# Reading a nanobody's interface with a fish galectin

An isoleucine juts from a loop of this galectin from Cyprinoidei, offering a greasy foothold among charged and aromatic neighbours. This tutorial follows a ranked series of nanobody variants at that site. All structures and binding outcomes here are computed, not measured.

Target sequence: IHLFPLQPHYTMPYKSIIYGGVQPGKVIIIQGVISPQAKRICFKLRYITGIALEYSLRFDENVVVCNTYDDGTWGKEEQCGCMPFKRGQPLQVTIFCTHQNFEFFSSGEKVNTYSHRYSNLENIDVLDIHGDVQLSFVQP

Starting nanobody: EVQLVESGGGLVQPGRSLTLSCAASGFTSSLDAMGWYRQAPGKQRELVAAINSGRTFYADSVKGRFTISRDNAKNSIYLQMNSLRPEDTALYYCAALDLDTGKAYWGQGTQVTVSS

Co-folded model of the target and the binder:
């Protein structure tokens, strides 16, 4: 007997619950294909009134930017300089949470870190993905 | 233009109740996160209560005394404030937070004064 698994349907923007919230040791995996004309792709870890982490791939500026939106106010942007992702190519992003920071991996290589600004990690319960990517796999 | 208009503030004695209202207009997208903040003289503005897609949050100082609610038909939120204390004296602001764009919209505030 042959069973076809249902392929996930990832409608953009894509939102998923992070059951139990975030904690040190948490691993989030996102896979897809970057649009050939991509301008922006944005990964957000949200709580009820804010964004603990916005990880923004800005192809139009050729930079990667992280920030936090807390109580209606953006903090200071952090830029890593180089863009490790390419338009039209596969994307694999792993977000790993430690006690001190989020670590970002692309195809097994650490490409960024971001120190925690919002410390109530357990309240971070929504993964929110926007932009010019066709998603194929999301593990919140 | 996005507008948030608060009402319902006033002078009350400790132990009494007030209901604050906030009417929102001019939004072109859904209002996911809305809430009440307050600022007492000489203090920083603090989150009092929030509502987002059926989830609610309350500051520890008001938990059990205040209740936030939302009426989607009137595009409004409310704060029922029971068992008021002098420490609740503050300028209360309604906020709408667009978590897709990271934009915040604020009302002008309504004064609540709890006088012993």
């Amino acid at each position: 007997i042959h069973l076809f698994p249902l392929q996930p349907h990832y409608t953009m923007p894509y939102k998923s619950i992070i059951y139990g919230g975030v904690q040190p040791g948490k691993v989030i995996i996102i896979q897809g294909v970057i649009s050939p004309q991509a301008k922006r792709i944005c990964f957000k870890l949200r709580y009820i009134t804010g964004i603990a982490l916005e990880y923004s791939l800005r192809f139009d500026e050729n930079v990667v930017v992280c920030n936090t939106y807390d109580d209606g106010t953006w903090g200071k942007e952090e830029q890593c300089g180089c863009m490790p992702f390419k338009r039209g190519q596969p994307l694999q992003v792993t977000i790993f949470c430690t006690h001190q920071n989020f670590e970002f991996f692309s195809s097994g290589e650490k490409v960024n870190t971001y120190s925690h600004r919002y410390s109530n990690l357990e309240n971070i319960d929504v993964l929110d993905i926007h932009g010019d990517v066709q998603l194929s796999f999301v593990q919140p | 233009e996005v507008q948030l208009v608060e009402s319902g503030g006033g002078l009350v004695q400790p132990g009494r109740s007030l209901t604050l209202s906030c009417a929102a207009s001019g939004f072109t997208s859904s209002l996911d996160a809305m809430g009440w903040y307050r600022q007492a003289p000489g203090k920083q503005r603090e989150l009092v209560a929030a509502i987002n897609s059926g989830r609610t949050f309350y500051a520890d100082s008001v938990k059990g005394r205040f209740t936030i609610s939302r009426d989607n038909a009137k595009n409004s939120i409310y704060l029922q404030m029971n068992s008021l204390r002098p420490e609740d004296t503050a300028l209360y602001y309604c906020a709408a937070l667009d978590l897709d764009t990271g934009k915040a919209y604020w009302g002008q505030g309504t004064q609540v004064t709890v006088s012993s």

Numbering runs sequentially along each chain, not by an antibody scheme. Every mutation lies in one of the nanobody's binding loops, CDR1 to CDR3, and each candidate is compared with the parent sequence, the best design so far.

## N52L/D100R

In CDR2, Asn52 hydrogen-bonds to the backbone of target Ile48; in CDR3, Asp100 forms salt bridges with target Lys15 and Arg46. What happens with leucine and arginine instead?

The candidate is predicted to bind far more weakly. No reliable pose emerges, but Arg100 would plausibly repel the aspartate's positive partners.

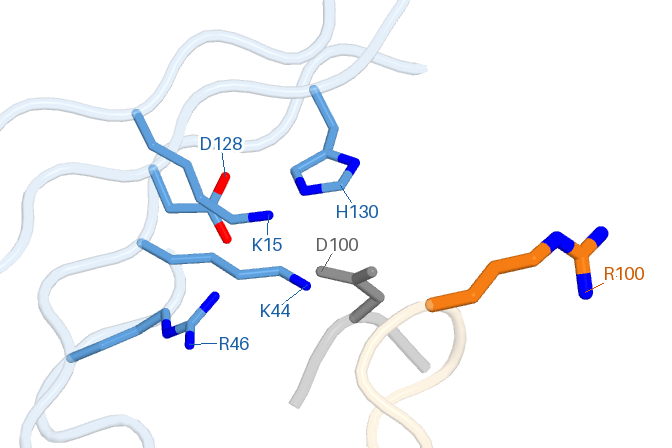
D100R, overlaid on the parent's pose near target Lys15 and Arg46, with the old side chain gray, the new orange and the target blue. Throughout, dashed lines are the polar contacts of just the one model drawn; the discussion ignores those that don't recur across predictions.

## K103I/A104N

In CDR3, Lys103's backbone bonds to target Tyr69, and Ala104 rests on target Gly72. How do isoleucine and asparagine compare?

A much weaker binder is expected. Asn104 contacts both target residues, but Ile103 disengages. Lost hydrogen bonds from framework Tyr37 to target Asp71 and binder Gly102 to target Tyr69 may outweigh the gain.

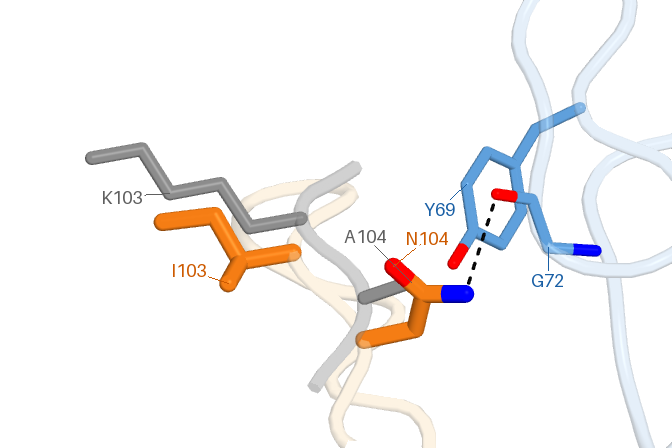
K103I and A104N beside target Tyr69 and Gly72.

## T56R/L99N

Thr56 in CDR2 grazes target Ile48, while Leu99 in CDR3 nestles among target Arg46, Thr49, Gly50 and Tyr69. Do arginine and asparagine suit these places?

Predicted binding is far weaker, with no dependable pose. A small polar amide probably cannot replace leucine's packing, though Arg56 may contribute.

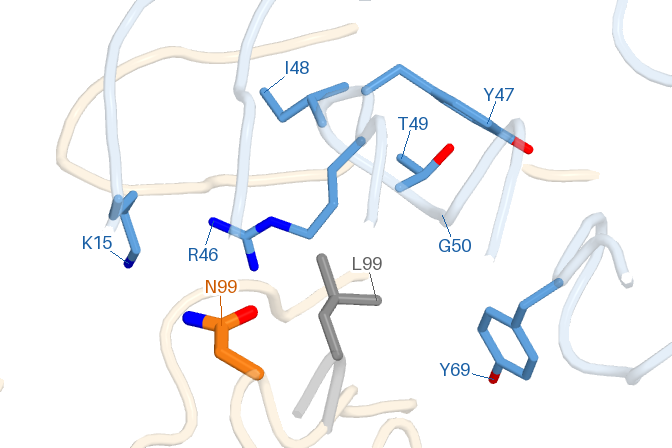
L99N among target Arg46, Thr49, Gly50 and Tyr69.

## L97F/G102A

In CDR3, Leu97 leans on target Thr49, and Gly102's backbone bonds to target Tyr69. What does enlarging both do?

This candidate is predicted to bind more tightly and becomes the parent sequence. Phe97 keeps its contact, while Ala102 retains the bond and adds packing against target Tyr69 and Trp74. A methyl meeting aromatic rings may explain the gain despite contacts lost elsewhere, though neither mutation is tested alone.

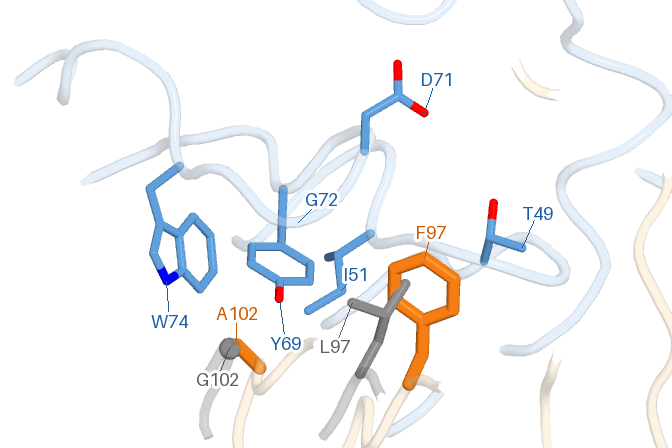
L97F and G102A near target Thr49, Tyr69 and Trp74.

## R55K/F57W

In CDR2, Arg55 pairs with target Asp125, and Phe57 brushes target Ile48 and Asn123. Do lysine and tryptophan make a difference?

Binding is expected to stay about the same, so the parent sequence stands. Lys55 preserves the salt bridge and Trp57 lies against target Ile48, suggesting similar chemistry does a similar job.

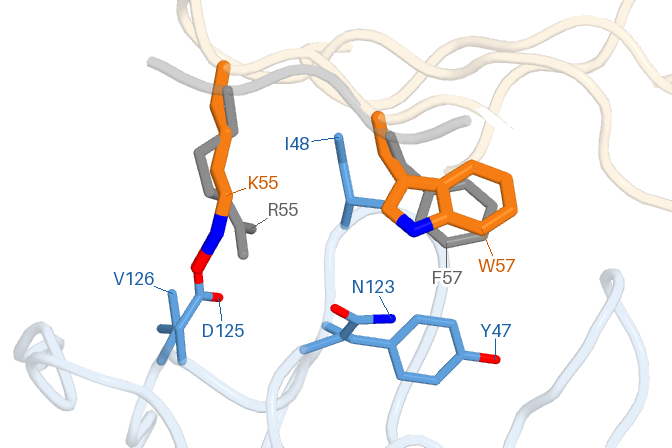
R55K and F57W near target Ile48 and Asp125.

## D100K/K103F

Asp100 pairs with target Lys15 and Arg46 but also sits near the target's negative Asp128; Lys103 now skims target Tyr69. What follows from lysine and phenylalanine?

The result is expected to be a much weaker binder. Lys100 keeps only a backbone bond to target Lys44, and Phe103 hardly engages. Losing the salt bridges probably costs more than relieving the repulsion saves.

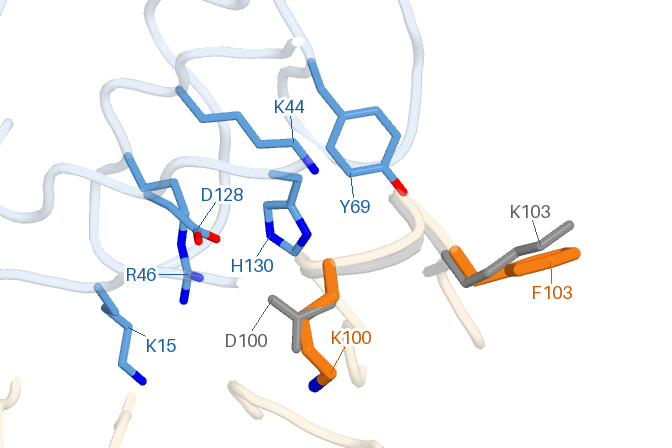
D100K and K103F with target Lys15, Arg46, Tyr69 and Asp128.

## A33W/T56V

Ala33 in CDR1 sits against target Ile48, which Thr56 scarcely reaches. How do tryptophan and valine fare?

Together they are predicted to make binding far weaker. Trp33 packs and hydrogen-bonds at target Thr49, while Val56 stays peripheral. Binder Phe97 leaves that threonine and binder Ala50 leaves target Ile48, suggesting the large ring crowds its neighbours.

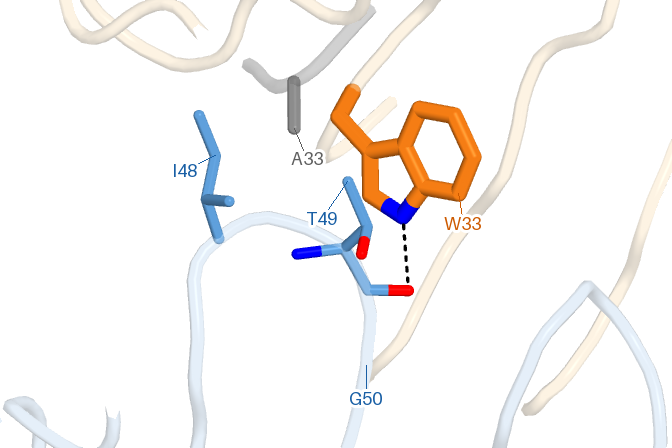
A33W beside target Ile48, Thr49 and Gly50.

## F57H/K103E

Phe57 lightly touches target Ile48, as Lys103 does target Tyr69. Will histidine and a charge reversal matter?

The candidate is predicted to bind about as tightly and is not kept. His57 meets the isoleucine, and Glu103 bonds to the tyrosine through its backbone, which may be why its charge matters little.

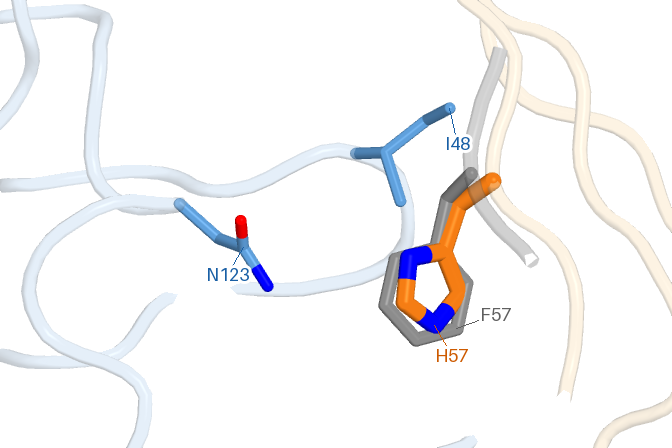
F57H near target Ile48 and Asn123.

## N52R/A104H

Asn52 now rests on target Ile48, and Ala104's backbone bonds to target Tyr69. What do the longer arginine and histidine bring?

A weaker binder is expected. Arg52 adds a salt bridge to target Asp125, and His104 adds hydrogen bonds to target Tyr69 and Gly72, so the contacts do not explain the decline.

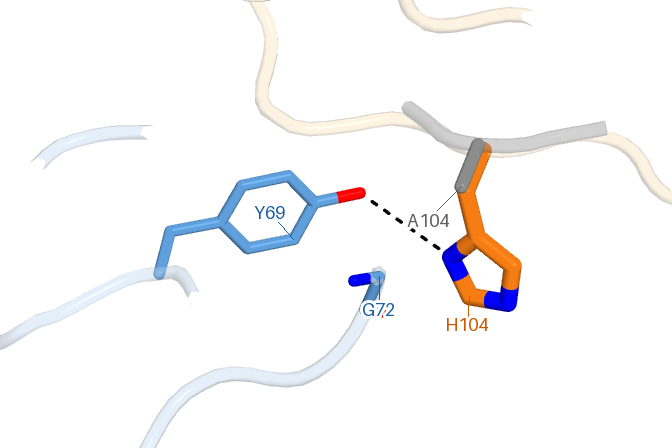
A104H beside target Tyr69 and Gly72.

## L31I/G54R

Neither Leu31 in CDR1 nor Gly54 in CDR2 holds a steady contact with the target. Do isoleucine and arginine change anything?

This candidate is expected to be a stronger binder and becomes the parent sequence. Ile31 stays uninvolved, while Arg54 lies against target Ile17 and pairs with target Asp125. Arginine's long stem and positive tip suit those partners, making it the likelier, though unisolated, cause.

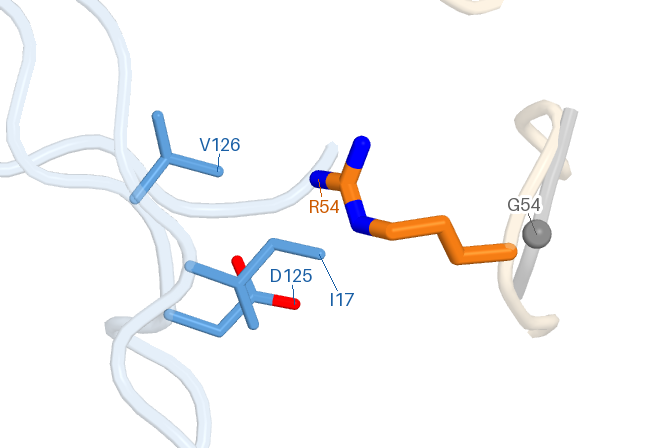
G54R near target Ile17 and Asp125.

## S30L/F57A

Ser30 in CDR1 has no lasting contact, whereas Phe57 now presses on target Ile48. What if they become leucine and alanine?

Predicted binding is essentially unchanged, and the parent sequence remains. Leu30 finds no partner and Ala57 still reaches the isoleucine, so the ring seems dispensable.

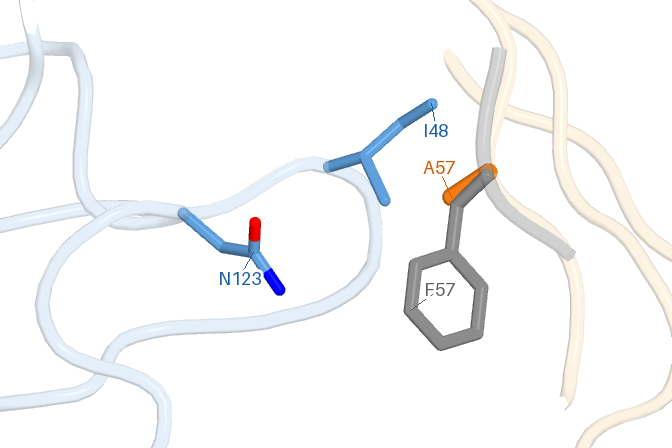
F57A near target Ile48 and Asn123.

## R54H/L99I

Arg54 contacts target Ile17 and Asp125; Leu99 supplements its packing with a backbone bond to target Lys44. How do histidine and isoleucine perform?

The candidate is predicted to bind more weakly. His54 loses both partners, Ile99 trades target Tyr69 for target Ile51, and CDR3 loses its backbone bonds to the lysine. Shorter reach, altered branching or both could be responsible.

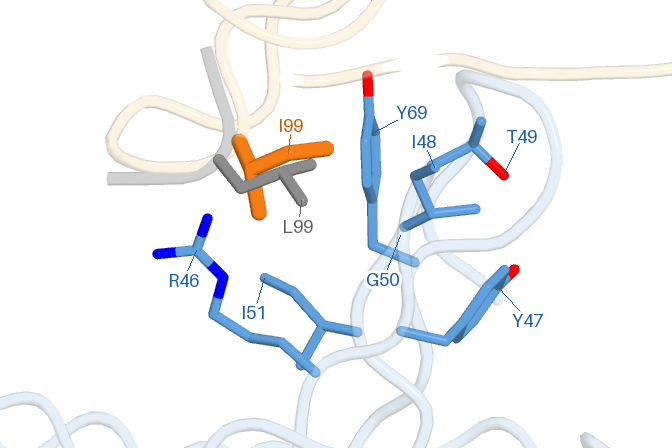
L99I among target Arg46, Ile51 and Tyr69.

## N52V/F97T

Asn52 and Phe97 lie against target Ile48 and Thr49, respectively. What comes of valine and threonine?

Much weaker binding is predicted, without a trustworthy pose. Both replacements branch close to the backbone and may fit this loop poorly, but no contacts are available to confirm it.

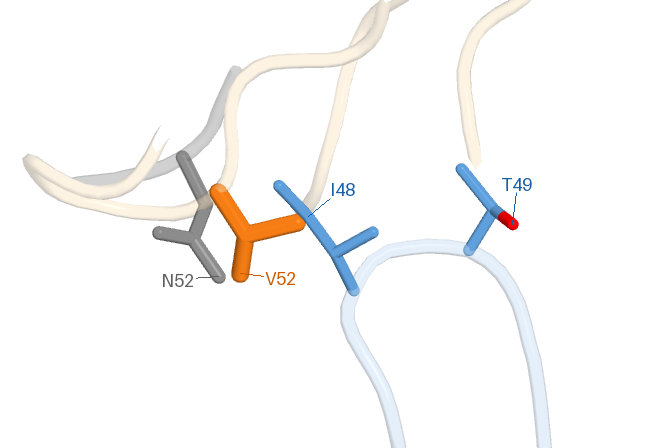
N52V, overlaid on the parent's pose near target Ile48 and Thr49.

## D32L/A50R

Asp32 in CDR1 pairs with target Arg46, and Ala50 in CDR2 touches target Ile48. How does the site respond to leucine and arginine?

This is expected to be a far weaker binder, and its placement is uncertain. Leucine cannot form the salt bridge, and arginine may not fit in alanine's space.

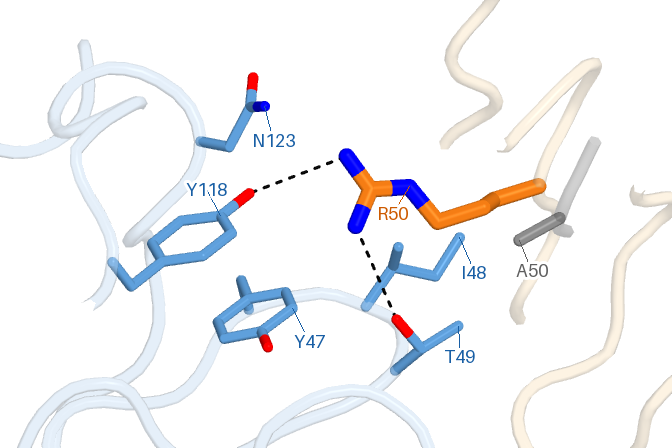
A50R near target Tyr47, Ile48 and Thr49.

## A33K/L99Y

Ala33 adjoins target Ile48, and Leu99 lies between target Arg46 and Tyr69. What is the effect of lysine and tyrosine?

The candidate is predicted to bind far more weakly. It settles into no convincing pose, perhaps because one or both larger side chains overfill a snug site.

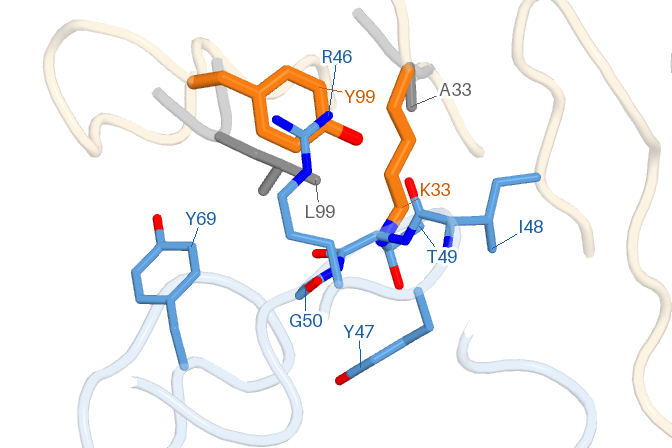
A33K and L99Y, overlaid on the parent's pose near target Arg46, Ile48 and Tyr69.

## R55L/L99Q

Arg55 contacts target Ile48, Asn123 and Asp125, while Leu99 touches target Arg46, Thr49, Gly50 and Tyr69. Where do leucine and glutamine lead?

A much weaker binder is expected. Leu55 makes only glancing contact. Gln99 hydrogen-bonds to target Lys15 and Arg46 but gives up leucine's packing, and binder Asp32 and Asp100 lose their salt bridges to that arginine. The new bonds apparently cannot compensate.

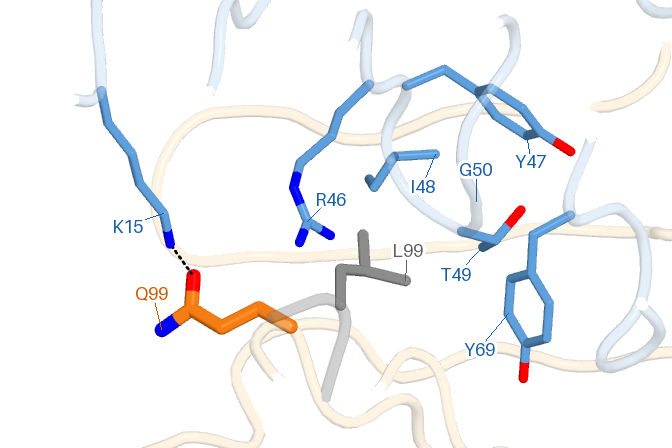
L99Q near target Lys15, Arg46 and Tyr69.

## L31I/G54R/L97F/G102A

The overall best design carries these four mutations and is predicted to bind far more tightly than the start, with a confidently modelled interface.

Final nanobody: EVQLVESGGGLVQPGRSLTLSCAASGFTSSIDAMGWYRQAPGKQRELVAAINSRRTFYADSVKGRFTISRDNAKNSIYLQMNSLRPEDTALYYCAAFDLDTAKAYWGQGTQVTVSS

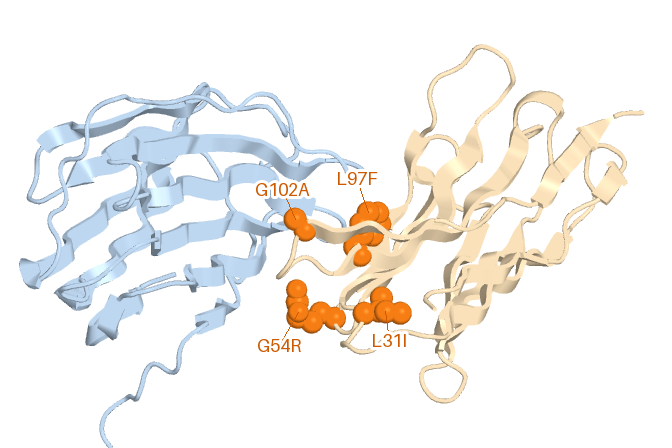
The final complex, with the target pale blue, the binder pale orange and side chains that differ from the start as orange spheres.

The predictions favor a CDR3 with leucine at 99 for hydrophobic packing and aspartate at 100 facing target Lys15 and Arg46, supported by CDR1's Asp32. They also favor the pairing of Phe97, on target Thr49, with Ala102, against target Tyr69 and Trp74. Framework Tyr37 adds a hydrogen bond to target Asp71.

In CDR2, they favor long positive side chains at 54 and 55, facing target Asp125. Around target Ile48, the binder's compact Ala33, Ala50 and Asn52 appear preferable, while position 57 tolerates variety.

Because mutations come in pairs, individual assignments remain inferences. Still, the predictions argue against positive charge at binder position 100, polar or reshaped side chains at 99, and bulk at 33, 50 or 104, even where new contacts appear.